# Substitutions in an antibody against a putative transcriptional regulator

The target, a putative transcriptional regulator from Alphaproteobacteria, or possibly one domain of it: MQFSPDVLNEKCGSRAVLSHVTSRWGALVLIALMDGTLRFSALRRRVGGVSERMLTQSLRLLEDDGLIERIAHQVVPPHVDYRLTPIGTDVARNVLALARCIESNLDTITRFQNARASA

The starting antibody Fv: VH: QVQLQQSGPRLVRPSQTLSLTCAISGDSITNSSSLWSWIRQSPSRGLEWLGRTVYDDEWENDYAVSVKSRITVNPDTSRNQFTLQLNSVTPEDTALYYCARGYLDSDSPSGDVFDYWGQGTLVTVSS VL: QSALTQPASVSGSPGQSITISCTGTSSFLFFWSDVNWYQQHPDKAPKVLLYEDSKRPSGVSSRFSGSKSGNTASLTISGLQAEDQADYHCSSFSVFTGYVFGGGTKLTVL

Computed backbone of the complex, before any changes:
Amino acid sequence: MQFSPDVLNEKCGSRAVLSHVTSRWGALVLIALMDGTLRFSALRRRVGGVSERMLTQSLRLLEDDGLIERIAHQVVPPHVDYRLTPIGTDVARNVLALARCIESNLDTITRFQNARASA
Amino acid sequence: QVQLQQSGPRLVRPSQTLSLTCAISGDSITNSSSLWSWIRQSPSRGLEWLGRTVYDDEWENDYAVSVKSRITVNPDTSRNQFTLQLNSVTPEDTALYYCARGYLDSDSPSGDVFDYWGQGTLVTVSS
Amino acid sequence: QSALTQPASVSGSPGQSITISCTGTSSFLFFWSDVNWYQQHPDKAPKVLLYEDSKRPSGVSSRFSGSKSGNTASLTISGLQAEDQADYHCSSFSVFTGYVFGGGTKLTVL
Repeated sequence: MQFSPDVLNEKCGSRAVLSHVTSRWGALVLIALMDGTLRFSALRRRVGGVSERMLTQSLRLLEDDGLIERIAHQVVPPHVDYRLTPIGTDVARNVLALARCIESNLDTITRFQNARASA
Repeated sequence: QVQLQQSGPRLVRPSQTLSLTCAISGDSITNSSSLWSWIRQSPSRGLEWLGRTVYDDEWENDYAVSVKSRITVNPDTSRNQFTLQLNSVTPEDTALYYCARGYLDSDSPSGDVFDYWGQGTLVTVSS
Repeated sequence: QSALTQPASVSGSPGQSITISCTGTSSFLFFWSDVNWYQQHPDKAPKVLLYEDSKRPSGVSSRFSGSKSGNTASLTISGLQAEDQADYHCSSFSVFTGYVFGGGTKLTVL
């Protein structure tokens, strides 16, 4: 039996992953990790505007999706690093490309939005 | 009560290195909730964040893209101070330079709030 | 040109309310953090006025309030007083750019 991932199919697992990577914090975590491995506190500083609770939730979802990996170091004091997996790197590049596409068209998008609000 | 005291030369020739020092009292440079930044101000560009350093089991630096190839922020724990080094300056680097503390705790969702600022040092880059 | 756009100047009479806007440009997306506001009197360093869009530090008058809707943050000063005459700066953080300040707004009290 052939199984094709299809984000338009509500029962496909790929739809859940897509929602995680396009969420505000999911997208920002992926983008922040493109420059390398970061521990939790450094990642929080790099993402900006996120509470520890919200960051923890986003990291759990991305880790469960296999897009990031959690590296627990056996040192004193113990700390945890995060990095993109190979699949996570591919996803992060596409999320960044999507964000840049929206940004480069934002003036046009805003004009459409303002025109409808005035109507 | 946190106070930031700046020092350094006010005239620098083009192509040389701008170097400023910020001395901290009332807080420790190794306080992991405190991010130590340099910000400059000019009439044409307004306020411009340049970079920061923070101690969190190790020193971590972050620099603005516009100056990243020329800037270094160096902590000095023995003197409880940090320095700005900006290489290869041009007249466009003429500005009023501030050091500032950014503060980030576990409950705040924000990026840093710059709650304490040095007195400012006007640096002129001119031949 | 800053990614955060503020009017260059605003003015008002004592007792009035005024609003200063801070609008993101094409890079002002949901990737930006909450907005902070700073007050700067002549020849002085900026002083934090609001953080996290609308929260006031201890010692800041309740005449200062903030809000954000879409890509625009607003600082409102009610009951305008002569000592409110200053420059006002907004700032935000983005994973793409780091910290960014608006161009600043000079408030004149007439």

The heavy chain faces a charged patch of Arg39, Arg44, Arg45 and Glu52. The light chain meets Arg24 and a largely nonpolar helical surface including Leu28, Ile31, Ala32, Leu96 and Ala99.

Antibody residues carry H: or L: and are numbered sequentially along each chain; target residues have no prefix. All structures and binding effects here come from computation, and none has been measured.

## H:D56L

H:Asp56, in CDR-H2, forms salt bridges with Arg39 and Arg45 and a hydrogen bond with Ser41. What does leucine do here?

Prediction: Binding is predicted to weaken greatly, and no reliable pose emerges. Leucine is similar in size, so the likely cost is the missing carboxylate between two arginines.

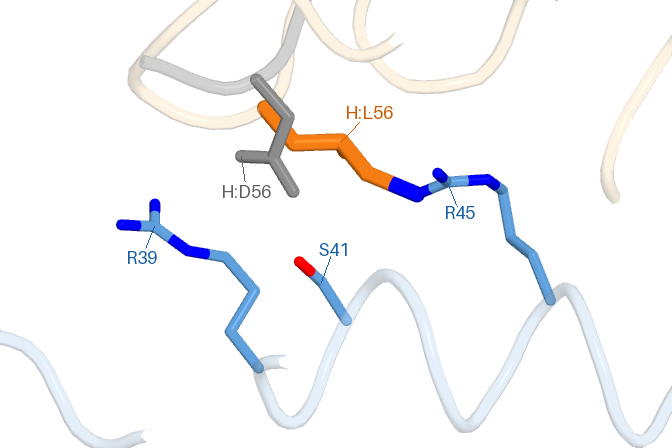
H:D56L beside Arg39, Ser41 and Arg45, with the old side chain gray, the new one orange and target residues blue. In every panel, a dashed line is a polar contact in that particular model; the text counts only contacts that most of the models share.

## L:V95F

L:Val95, in CDR-L3, rests against Leu28, Ile31 and Ala32. How does a larger, aromatic side chain fare?

Prediction: The variant ranks better and becomes the working design. L:Phe95 keeps those contacts and reaches Arg46 and Val47, probably burying more nonpolar surface.

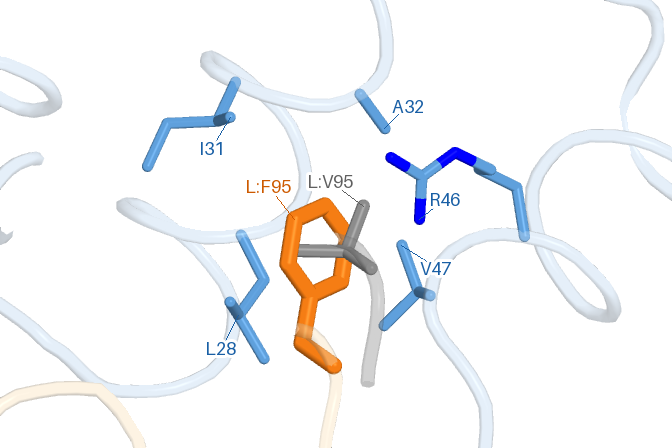
L:V95F with Leu28, Ile31, Ala32, Arg46 and Val47.

## L:F28G and L:F95V

L:Phe28, in CDR-L1, lies against Ala99 and Ile102, while L:Phe95 covers the patch around Ile31. What follows if both shrink?

Prediction: The pair is computed to be unfavorable. L:Gly28 has no lasting contact, and L:Val95 misses Leu28 and Val47. Reduced packing is a plausible cause, though neither substitution is isolated here.

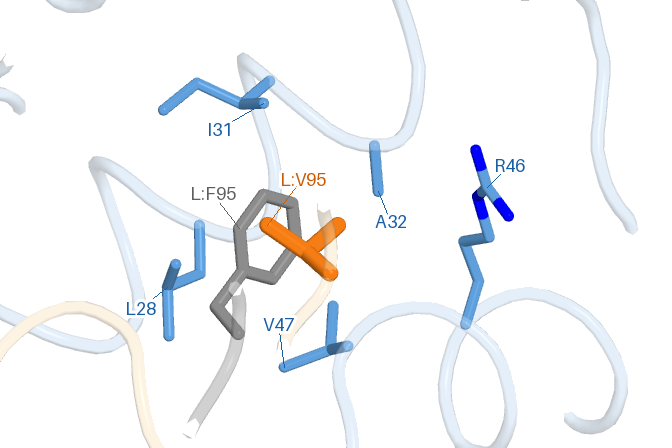
L:F95V with Leu28, Ile31, Ala32, Arg46 and Val47.

## H:V54Y

H:Val54, in CDR-H2, leans on Arg45. What happens with tyrosine in its place?

Prediction: This substitution is expected to reduce affinity sharply. The complex cannot be modelled confidently; the ring may crowd Arg45 and disturb its salt bridges.

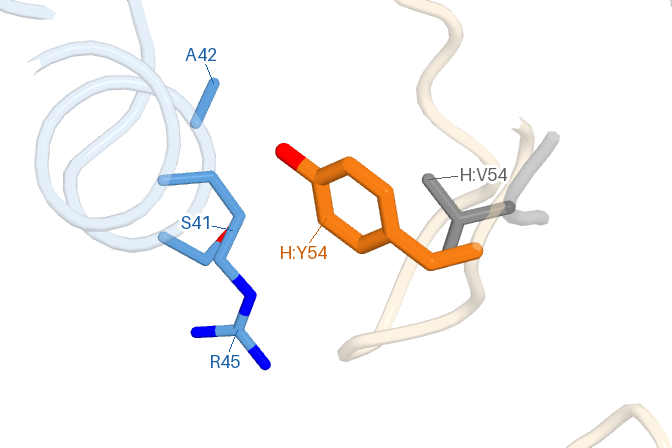
H:V54Y near Ser41, Ala42 and Arg45.

## H:D56Y, H:P109Q and L:S27N

H:Asp56 bridges Arg39 and Arg45, H:Pro109 in CDR-H3 grazes the Gly49–Ser51 loop, and L:Ser27 brushes Glu103 and Leu106. How do tyrosine, glutamine and asparagine compare?

Prediction: The variant ranks far worse, with no dependable pose. Losing the aspartate could suffice, as H:D56L suggests, but the other substitutions may contribute.

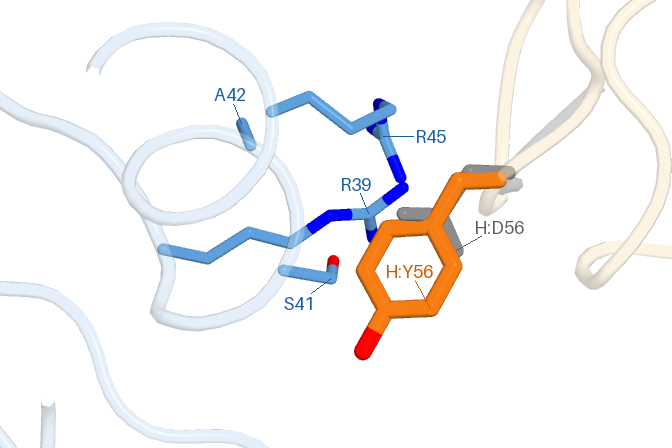
H:D56Y, laid onto the earlier pose, with Arg39, Ser41, Ala42 and Arg45.

## H:D56E

H:Asp56 engages Arg39, Ser41 and Arg45. What if its charge stays but its side chain grows by one carbon?

Prediction: Weaker binding is predicted. H:Glu56 retains the bonds to Ser41 and Arg45 but loses Arg39, as does neighboring H:Asp57. Length apparently matters alongside charge.

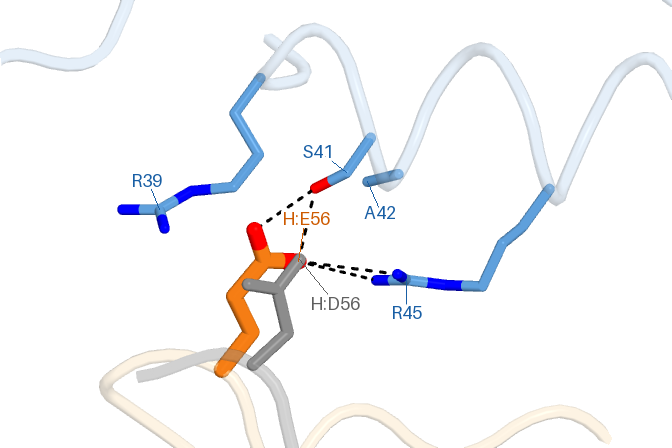
H:D56E with Arg39, Ser41, Ala42 and Arg45.

## H:P109D, H:D112N and L:F95V

H:Pro109 skims Gly49–Ser51, H:Asp112 has no stable partner, and L:Phe95 spans the patch from Leu28 to Val47. What comes of moving an acid within CDR-H3 while restoring valine?

Prediction: The ranking is essentially unchanged, and the working design stays. H:Asp109 hydrogen-bonds to Ser51, H:Asn112 grazes Gly48 and Gly49, and L:Val95 keeps only Ala32 and Arg46. Gains, including L:Phe96 against Ile31, may offset the missing ring.

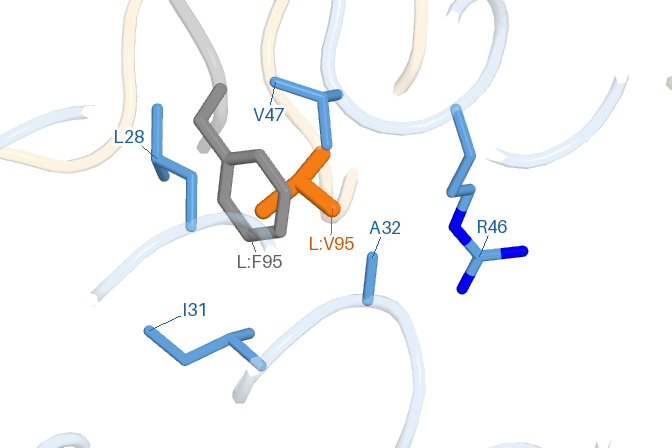
L:F95V among Leu28, Ile31, Ala32, Arg46 and Val47.

## L:F28W, L:F31E and L:W32D

In CDR-L1, L:Phe28 touches Ala99 and Ile102, L:Phe31 lies against Arg24, and L:Trp32 has a backbone hydrogen bond to Arg24. What do a larger ring and two acids bring?

Prediction: Together they are computed to be strongly unfavorable, leaving the pose uncertain. Acids near an arginine look attractive, but perhaps cannot replace the aromatic bulk; the new tryptophan might also fit poorly.

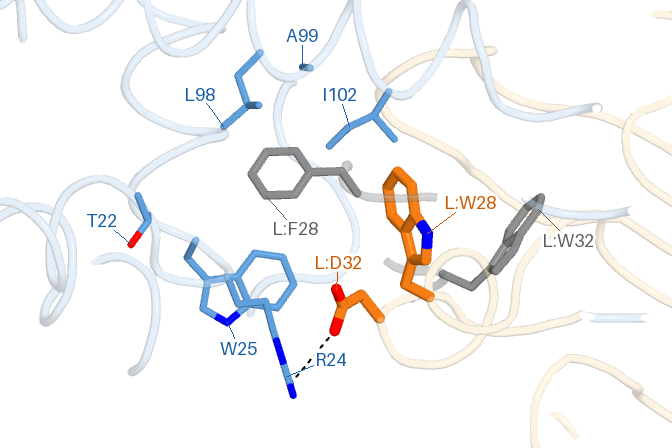
L:W32D and L:F28W with Thr22, Arg24, Trp25, Leu98, Ala99 and Ile102.

## H:D56E, H:E60K and L:F95I

H:Asp56 and H:Glu60 both pair with Arg45, and L:Phe95 sits on the Ile31 patch. How does the design respond to glutamate, lysine and isoleucine, respectively?

Prediction: Affinity is expected to fall steeply, and no trustworthy pose results. H:D56E already ranks worse alone, and lysine plausibly adds repulsion from Arg45. Isoleucine's share is unknown.

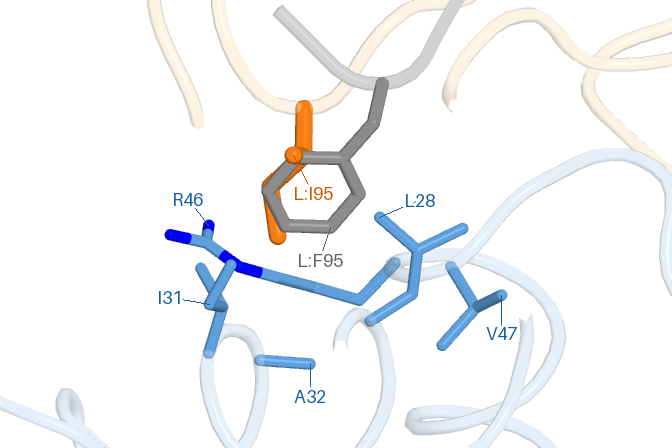
L:F95I with Leu28, Ile31, Ala32, Arg46 and Val47.

## H:S33R and H:P109S

H:Ser33, in CDR-H1, makes no persistent contact, and H:Pro109 only skims Gly49–Ser51. What is the effect of arginine and serine at these margins?

Prediction: The pair is predicted to strengthen binding, and both are carried forward. H:Arg33 finds no steady partner and H:Ser109 grazes Gly49, so their own contacts explain little. H:Ser106 gains a backbone hydrogen bond to Arg44, possibly because removing proline lets the loop adjust.

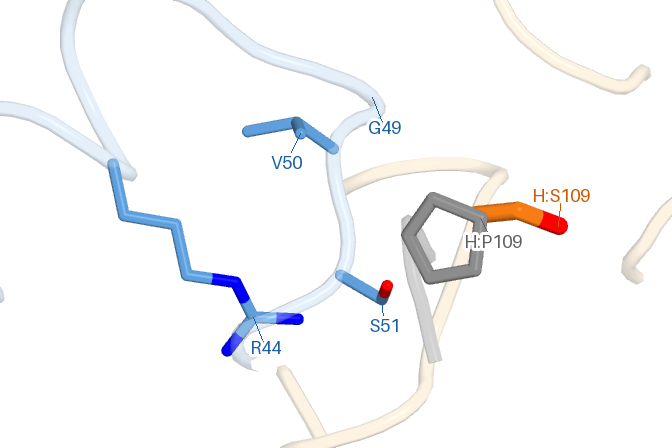
H:P109S near Arg44, Gly49, Val50 and Ser51.

## H:G102T, L:F28G and L:L29F

H:Gly102, in CDR-H3, has no regular contact; L:Phe28 now touches Ile102, and L:Leu29 meets Ala27 and Ala99. What if threonine enters as the phenylalanine moves one position along?

Prediction: The combination is expected to enhance affinity and becomes the working design. The pose shifts, and L:Phe29 settles against Leu96, Ala99, Arg100 and Glu103, with a backbone hydrogen bond to Glu103. L:Gly28 brushes Glu103, while H:Thr102 has no steady contact. Elsewhere, H:Arg33 pairs with Glu52, though close to the like-charged Arg44. Better packing along the helix may explain the gain, but the credit belongs to the set.

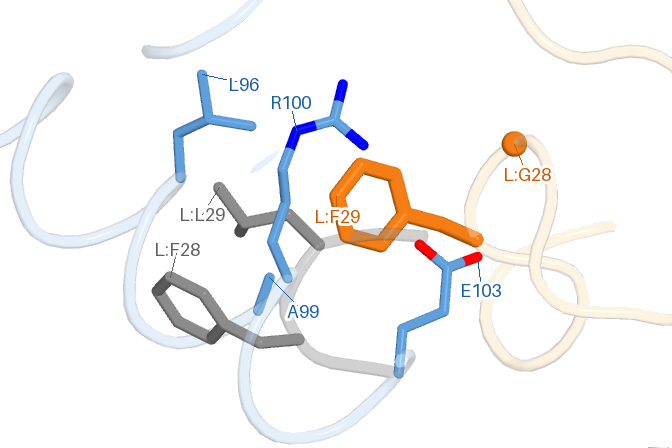
L:L29F and L:F28G with Leu96, Ala99, Arg100 and Glu103, the old binder laid onto the new pose.

## L:F29L and L:D34F

L:Phe29 lies along the Leu96–Glu103 stretch, and L:Asp34 forms a salt bridge with Arg24. Where do leucine and phenylalanine leave the design?

Prediction: The variant is computed to be roughly neutral and is not kept. L:Leu29 turns to Leu28 and Ile31, while L:Phe34 contacts Arg24, Trp25 and Gly49. New packing may compensate for the lost interactions.

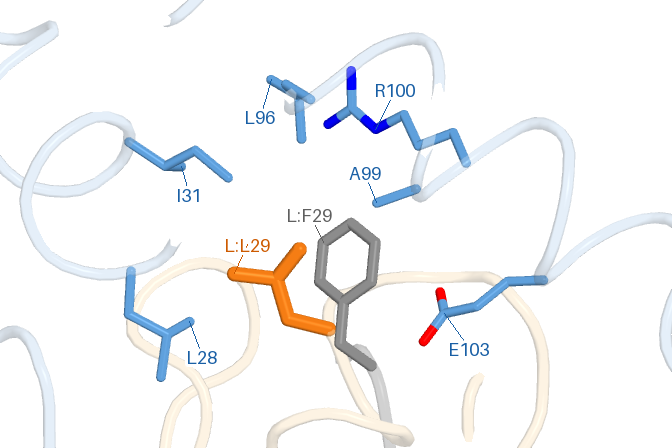
L:F29L with Leu28, Ile31, Leu96, Ala99, Arg100 and Glu103.

## H:D112K and L:F29N

H:Asp112 lightly touches Gly48 and Gly49, and L:Phe29 covers the helix around Ala99. What results from a charge reversal plus a small polar residue?

Prediction: Binding is predicted to weaken markedly. H:Lys112 presses against both glycines, but L:Asn29 merely grazes Arg24, and the L:Asp34 salt bridge disappears. Lost hydrophobic packing at L:29 is a likely contributor.

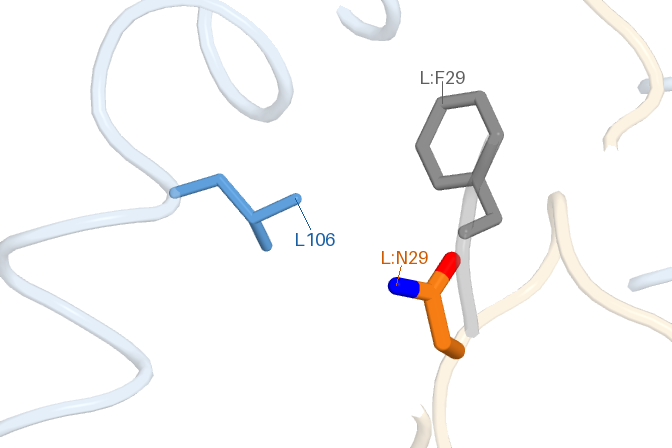
L:F29N with Leu106, the old binder laid onto the new pose.

## H:D57W, L:F93E and L:F95E

H:Asp57 pairs with Arg39, L:Phe93 rests on Gly48, and L:Phe95 touches Ile31 and Arg46. What if the acid becomes aromatic and the aromatics become acids?

Prediction: This variant ranks much worse, and its placement is unresolved. It removes a salt bridge and probably forces charge against nonpolar surface; either could be costly.

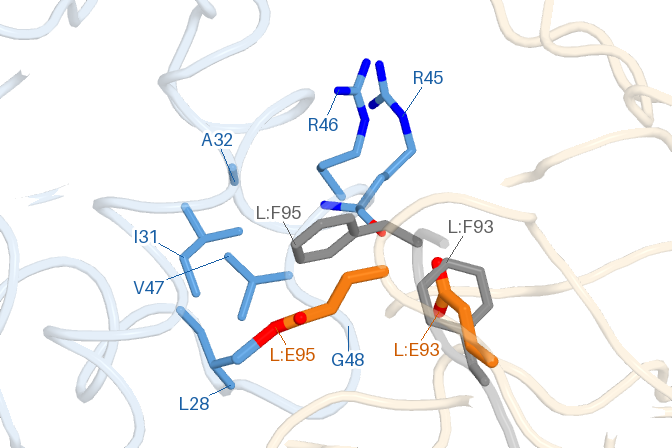
L:F95E and L:F93E with Leu28, Ile31, Ala32 and Arg45 through Gly48.

## L:F31K, L:W32T and L:D34E

L:Phe31 now contacts Glu103, L:Trp32 covers Arg24, Ala27, Leu28 and Ala99, and L:Asp34 pairs with Arg24. How do lysine, threonine and glutamate perform?

Prediction: They are computed to be highly unfavorable. In a shifted pose, L:Lys31 and L:Thr32 scarcely reach Arg24, L:Glu34 has no stable partner, and L:Phe29 loses Leu96 and Ala99. The aromatics may help seat the whole loop.

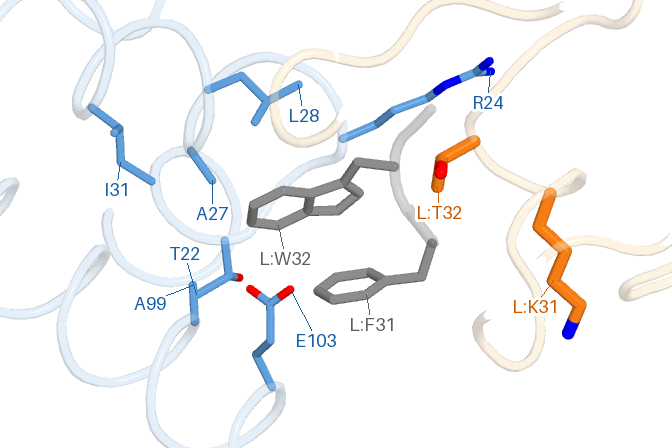
L:W32T and L:F31K with Arg24, Ala27, Leu28, Ala99 and Glu103.

## The final design and what the target wants

The best design carries L:V95F, H:S33R, H:P109S, H:G102T, L:F28G and L:L29F. It ranks far better than the start, and its interface is confidently predicted.

Its sequence: VH: QVQLQQSGPRLVRPSQTLSLTCAISGDSITNSRSLWSWIRQSPSRGLEWLGRTVYDDEWENDYAVSVKSRITVNPDTSRNQFTLQLNSVTPEDTALYYCARTYLDSDSSSGDVFDYWGQGTLVTVSS VL: QSALTQPASVSGSPGQSITISCTGTSSGFFFWSDVNWYQQHPDKAPKVLLYEDSKRPSGVSSRFSGSKSGNTASLTISGLQAEDQADYHCSSFSFFTGYVFGGGTKLTVL

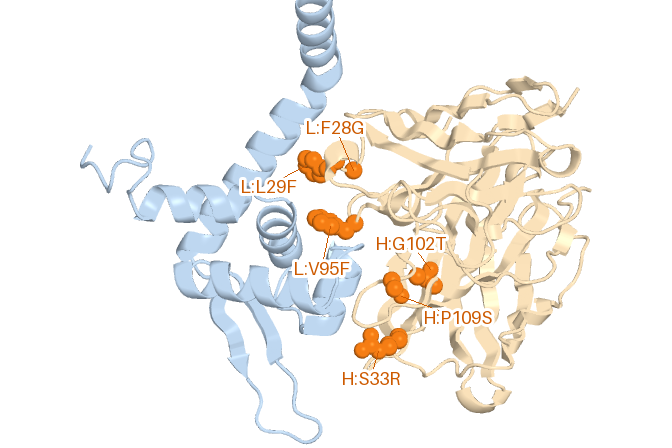
The final complex, with the target pale blue, the binder pale orange and side chains that differ from the start as orange spheres.

Against Arg39 and Arg45, the predictions favor an acidic CDR-H2. The clearest preference is aspartate at H:56, where even glutamate ranks worse. H:Asp57 and H:Glu60 add salt bridges, and compact valine is preferred to tyrosine at H:54.

Against the helical surface around Ile31 and Ala99, they favor hydrophobic, mostly aromatic light-chain residues. Phenylalanine at L:95 is the only gain traced to a single substitution. Support for L:Phe29, L:Phe31, L:Trp32 and L:Phe93 comes from combined changes, and leucine at L:29 is tolerated alongside L:Phe34.

The predictions argue against removing the CDR-H2 acids, putting bulk or positive charge beside Arg45, and trading the light chain's contacting aromatics for polar or charged side chains, even when an opposite charge lies nearby.